Target, a DUF2750 domain-containing protein from Geodermatophilus: MTDPDPSAVWNDLAASGGLWAWGDEDGVAPWTDGGHDVLPLWTAADRAEAESLADAEPGEGPVFLDVDALLEAIPEWVAAGVGAAGLESEGGRFLLTVPMAELTERLLRLQVDRSA

Starting design, a 68-residue minibinder: NNNDDIKLIILRILLYYFIYIMKKYSKNGGKFKLSEEEKEFFKLYRDLFKLLKGEDSDDFKKFKWRPR

The two are predicted to dock like this:
């Protein structure tokens, strides 16, 4: 069994046009870990469920955020103190943790490609 | 749809400046503390986005803070 390829997340993002978060009508749930706040995002709803169901509150579920929704949300997330996204967590560990600046750059690249 | 094209160009310029702000602060060991001017910039970006894309009723922009 080979280790997962971290760059596959970006291919999946390009193919699906978005990422999944975990949340409900009150918002999405960041990971808070000793002063390092990270927003978990996944490429598939079932992956988000597999990691989030054990600690889920009633009514929470996967929330799909397309490129435009992510670009709208990231400034609010950064202003609230969450400056990084944790991608594809499994067993409590992120496959890839990226600064919100890098996530924004990749989303802008996709948005430009869709506009052409 | 020329007004929307101009607004999209402006939005894209603001997003590049937003990336610059985020990169400036990522060098501080992960702590992210914005000046009041930078906070006003984030408000301007949000307002322009809503004007261009319409008001969004999704609450995904808020956080549910809880221990893990």
């Amino acid at each position: 069994m080979t280790d997962p390829d971290p760059s596959a997340v970006w291919n999946d993002l390009a193919a699906s046009g978005g990422l999944w978060a975990w949340g409900d009508e009150d918002g999405v749930a960041p990971w808070t870990d000793g002063g390092h706040d990270v927003l978990p995002l996944w490429t598939a709803a079932d992956r988000a469920e597999a990691e989030s169901l054990a600690d889920a509150e009633p009514g929470e579920g996967p929330v799909f955020l397309d490129v435009d929704a992510l670009l709208e949300a990231i400034p609010e997330w950064v202003a609230a103190g969450v400056g990084a996204a944790g991608l594809e967590s499994e067993g409590g560990r992120f496959l890839l943790t990226v600064p919100m600046a890098e996530l924004t750059e990749r989303l802008l690249r996709l948005q430009v490609d869709r506009s052409a | 749809n020329n007004n929307d094209d101009i607004k999209l160009i402006i939005l894209r310029i603001l997003l590049y400046y937003f990336i610059y702000i985020m990169k400036k602060y990522s060098k501080n060991g992960g702590k992210f503390k914005l000046s009041e001017e930078e906070k006003e910039f984030f408000k301007l970006y949000r307002d322009l986005f809503k004007l261009l894309k319409g008001e969004d009723s999704d609450d995904f922009k808020k956080f549910k803070w809880r221990p893990r």

The site spans two helical stretches of the target, D68 to A80 and M100 to S115, and a loop from D24 to P30, combining nonpolar patches with many acidic side chains. The binder lays its two helices against the helical stretches and runs its C-terminal tail along the loop. All structures and binding outcomes here come from prediction, not measurement. Each variant mutates the working design, the best binder so far, and is compared with it.

L34->I with K64->Y seems, by prediction, to diminish affinity. In the starting design, loop residue L34 touches target A79, and tail residue K64 forms salt bridges with target D24, E57 and E60. Tyrosine lacks that charge, a plausible cost, but the variant cannot be placed reliably and neither mutation is isolated.

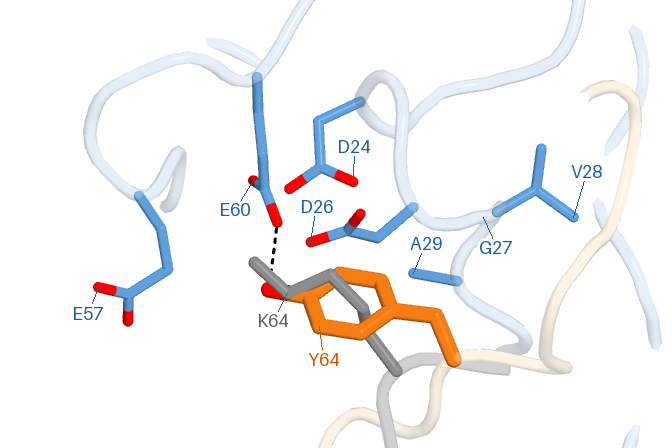
K64->Y near target D24, E57 and E60, with the old side chain gray, the new one orange and target residues blue. Dashes in these pictures mark polar contacts in a single prediction; the description keeps to bonds found in a majority of the models.

In the K62->F, K64->F variant, predicted recognition of the target is poorer than in the working design. Both lysines originally pair with target V28 through backbone hydrogen bonds. The new arrangement is uncertain, but removing two positive charges beside an acidic loop is probably unfavorable.

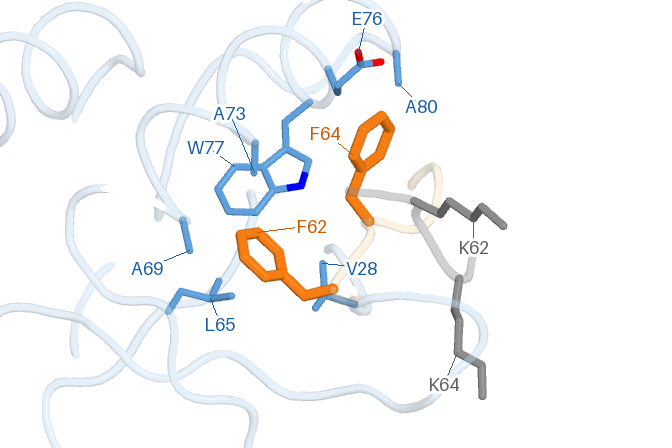
K62->F and K64->F, overlaid on the earlier pose, with target V28, L65 and W77.

R12->N with K64->L makes modelled binding weaker. R12, in the binder's first helix, rests against target V112 beforehand. No dependable complex emerges, although leucine, being uncharged, could not keep the salt bridges of binder K64.

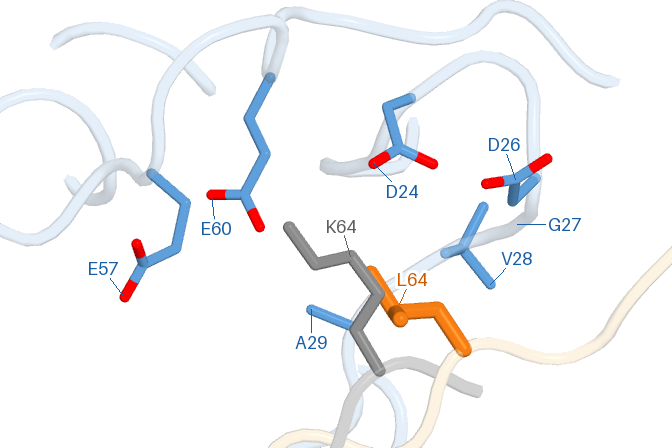
K64->L with target D24, V28, E57 and E60.

Following F42->W and Y45->A, predicted affinity is roughly maintained. Both original residues, in the binder's second helix, cover target P75; F42 also meets target V78, and Y45 hydrogen bonds to the backbone of target L71. Tryptophan might offset the lost tyrosine surface, but the geometry is too uncertain to tell. The pair is not retained.

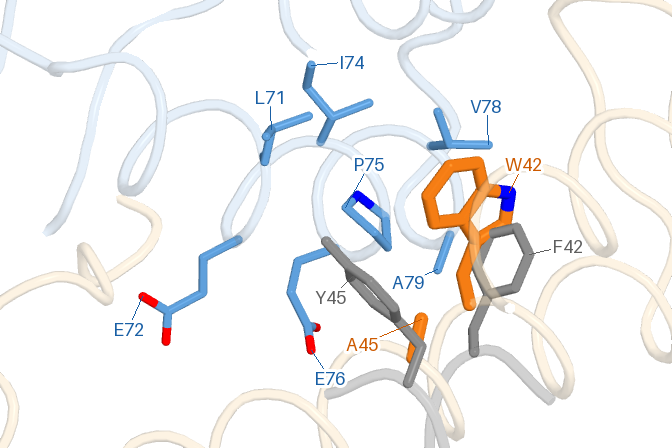
F42->W and Y45->A, overlaid on the earlier pose, with target L71, P75 and V78.

The computed effect of L8->K with F18->M on binding is about neutral. Binder position 8 makes no lasting contact in either form. F18 touches target I74, P75 and V78; methionine keeps only P75, while binder M22 reaches target I74, perhaps compensating. The starting design remains the working design.

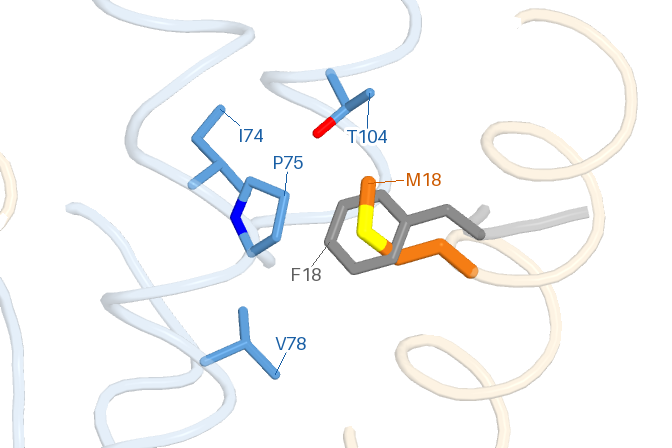
F18->M with target I74, P75, V78 and T104.

F49->V with W65->A appears to lower predicted affinity. Binder F49 lies against target D68, L71 and E72, and binder W65 against target P30, D37 and V82. Shrinking both aromatic residues presumably sacrifices packing, though there is no trustworthy model of the resulting contacts.

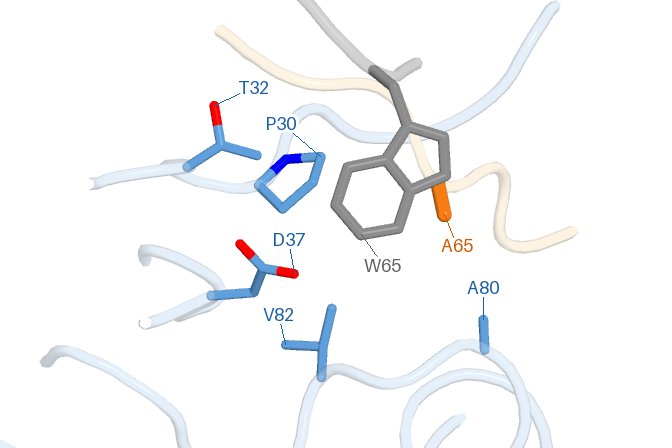
W65->A, overlaid on the earlier pose, with target P30, D37 and V82.

In the F18->L, S26->E variant, predicted recognition is improved. Both mutations lie in the first helix. Leucine keeps only target P75 and binder M22 gains target I74, much as with methionine, while E26 reaches target P99, where serine had no steady partner. The longer reach may help, but the two contributions cannot be separated. This becomes the working design.

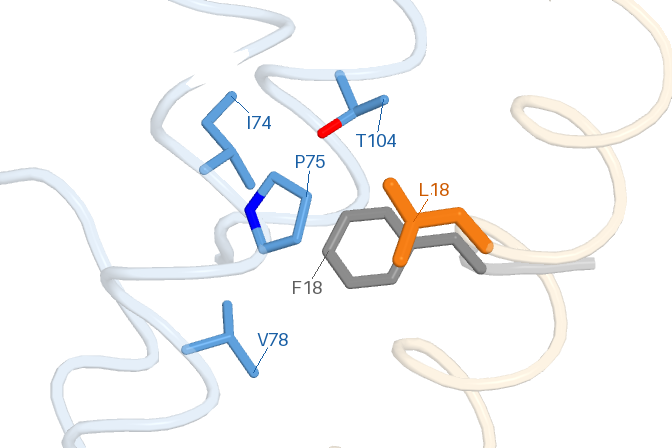
F18->L with target I74, P75, V78 and T104.

E26->L with F42->I is predicted to make binding far weaker. Beforehand, binder E26 touches target P99 and binder F42 covers target P75 and A79. Branched isoleucine may fit against proline less well than a flat ring, but without a reliable pose either mutation could be responsible.

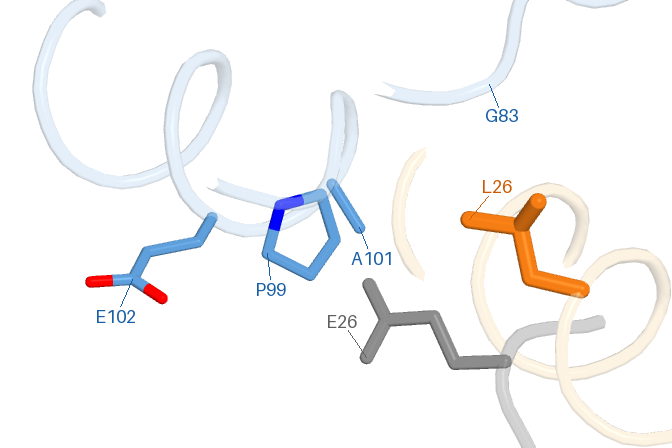
E26->L with target P99, A101 and E102.

After Y16->Q and F42->R, expected affinity decreases sharply relative to the working design. Binder Y16 had leaned on target L108, and binder F42 on target P75 and A79. The new contacts are unresolved; polar side chains probably suit these nonpolar partners poorly.

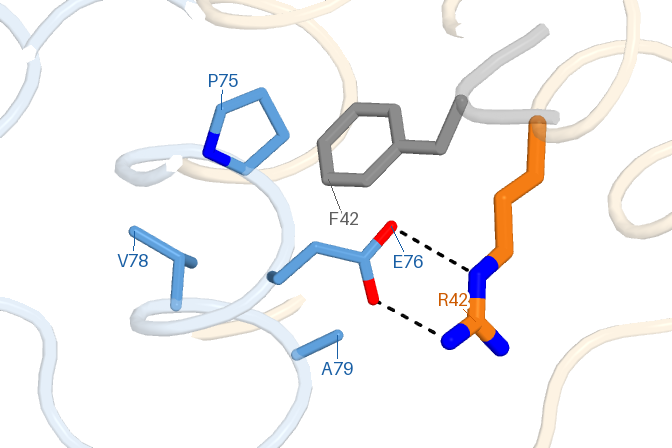
F42->R with target P75, E76, V78 and A79.

The predicted effect of Y16->L with D58->N is positive. Leucine preserves the nonpolar contact with target L108, and asparagine removes a negative charge in the tail near target E72 without forming a steady contact itself. Binder R12 also gains a hydrogen bond to target Q111, and binder L15 reaches target T104. Reduced repulsion and adjusted helix packing may both contribute, and both mutations are carried forward.

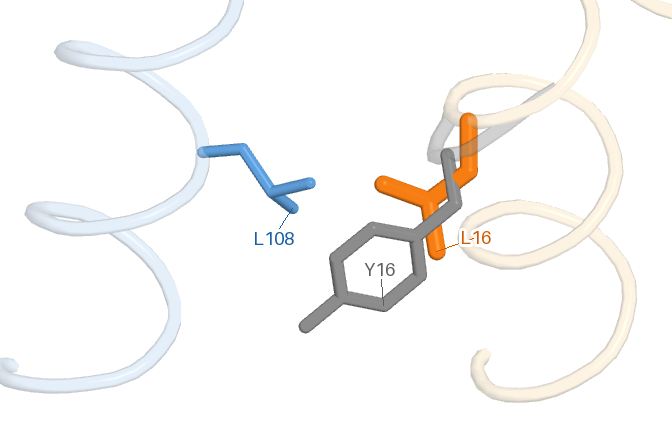
Y16->L with target L108.

K61->A with F63->V seems to enhance modelled affinity. Alanine gives up a salt bridge to target E72 but keeps target A73 and E76 and the backbone hydrogen bond to target W77. Valine loses target V28 yet still fits against P30, W77, A80 and V82. The smaller residues may let the tail settle closer to the loop, since binder F60 gains target G23 and D24, and binder K62 hydrogen bonds to the backbone of target E25. The working design takes both mutations.

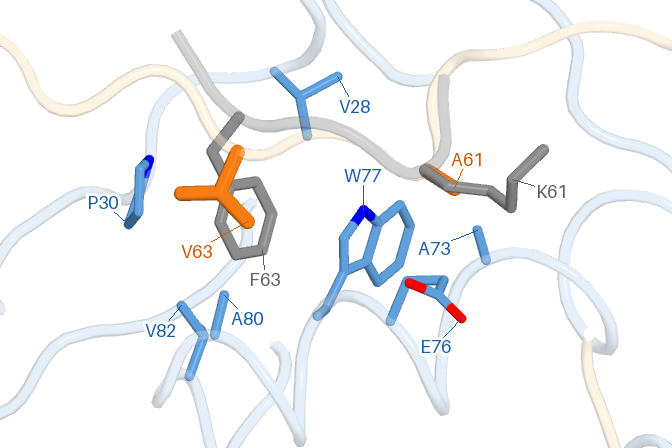
K61->A and F63->V with target P30, A73, E76, W77 and V82.

In the F49->I, F60->Y variant, computed recognition is poorer. Isoleucine retains target E72 but loses D68 and L71. Tyrosine retains target D24, V28 and V63 but loses G23 and L65. Binder K53 gains a salt bridge to target E72, and these mixed changes do not establish the cause of the decline.

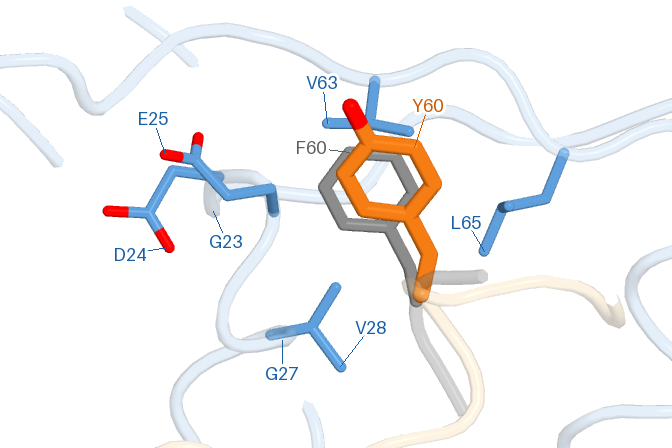
F60->Y with target G23, D24, V28, V63 and L65.

K62->Q with K64->S makes predicted binding much weaker. Both positions keep their backbone pairing with target V28. However, glutamine loses the hydrogen bond to target E25, and serine loses the salt bridges to target D24, E57 and E60. This suggests that backbone pairing cannot substitute for long, positively charged side chains in this acidic region.

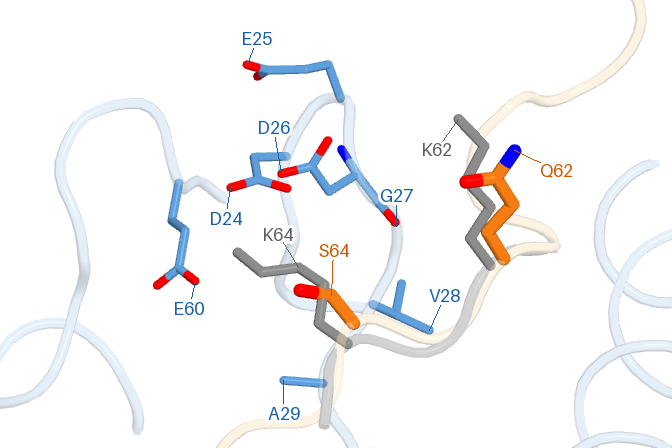
K62->Q and K64->S with target D24, E25, V28 and E60.

Following L15->A and F42->M, computed affinity falls steeply. In the first helix, alanine still touches target L108 but no longer reaches T104. In the second, methionine holds target P75 but loses V78. Thinner nonpolar packing on both helices is a likely cause, although some tail contacts also disappear.

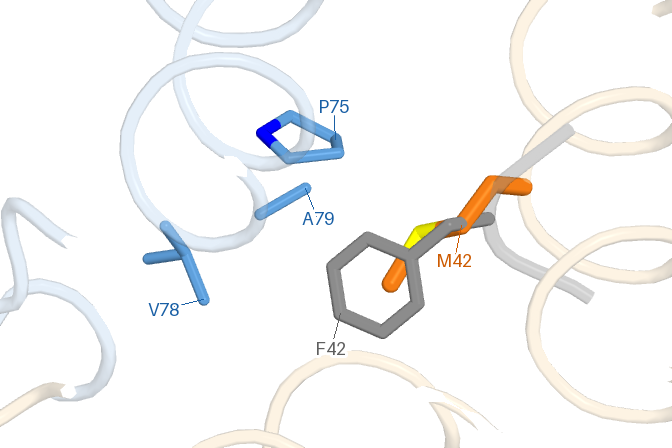
F42->M with target P75, V78 and A79.

The modelled effect of S57->L with F60->Y on binding is positive. Leucine trades serine's hydrogen bond to target E72 for packing along target E72 and E76, while tyrosine keeps the former contacts except target L65. Binder F42 gains target A79, and binder K53 forms a salt bridge with target E72. Because F60->Y fares worse when paired with F49->I, the accompanying mutation appears decisive. Binder F49 loses target D68 and L71 here too, so those losses alone are unlikely to explain the earlier decline. Both mutations enter the working design.

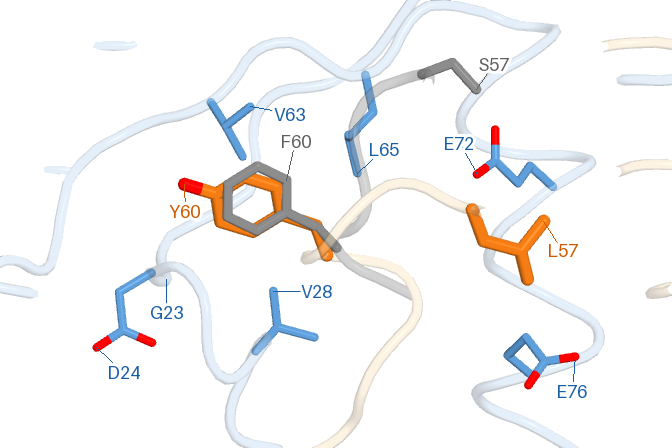
S57->L and F60->Y with target D24, V28, V63, E72 and E76.

In the F32->M, K62->T variant, predicted recognition is about equal to that of the working design. Methionine, in the loop between the binder's helices, keeps target V78 and G81 but loses G83. Threonine loses target E25 and D26 while preserving backbone pairing with V28. This tolerance suggests that K64->S accounts for more of the earlier large loss than K62->Q. Neither new mutation is retained.

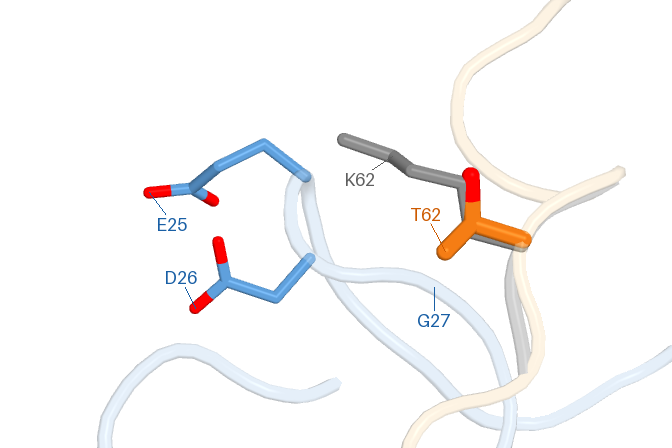
K62->T with target E25, D26 and G27.

F49->V with V63->A is expected to make binding far weaker. Binder position 49 still touches target E72, but alanine at 63 keeps only target P30, losing W77, A80 and V82. An underfilled hydrophobic pocket is the apparent explanation, though F49->V may contribute, since every variant replacing that ring fares worse.

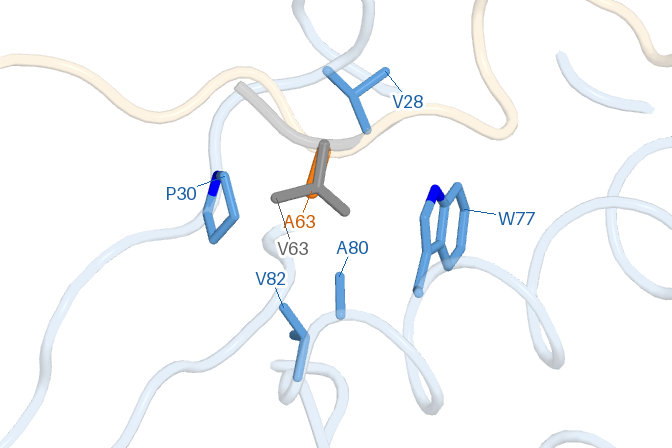
Binder V63->A with target P30, W77, A80 and V82.

The best design overall carries Y16->L, F18->L, S26->E, S57->L, D58->N, F60->Y, K61->A and F63->V. It is predicted to bind far better than the starting design, and its interface is modelled with confidence.

Final design: NNNDDIKLIILRILLLYLIYIMKKYEKNGGKFKLSEEEKEFFKLYRDLFKLLKGEDLNDYAKVKWRPR

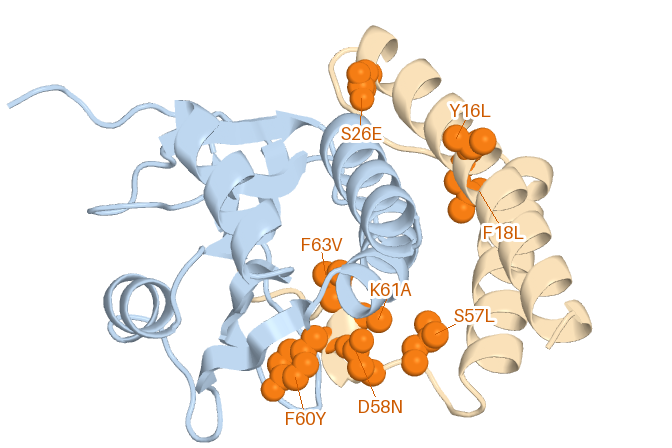
The final complex, with the target pale blue, the binder pale orange and side chains that differ from the start as orange spheres.

The predictions favor a binder with nonpolar packing against the target helices and positive charge beside the acidic loop, although paired mutations make each positional preference an inference. On the binder helices, this means leucines at 15 and 18 against target T104, L108 and P75, an aromatic ring at 42 over target P75, phenylalanine at 49 beside target E72, and glutamate at 26 reaching target P99.

In the binder tail, the predictions favor lysine at 64 for target D24, E57 and E60, valine at 63 against target W77, A80 and V82, and tryptophan at 65 on target P30. Leucine at 57, a neutral residue at 58 and a small one at 61 accompany gains, while binder positions 32 and 62 tolerate some change. The changes to avoid are removing the charge at 64, replacing the rings at 42 or 49 with nonaromatic side chains, trimming 15, 63 or 65 to alanine, and placing an acid at 58 near target E72.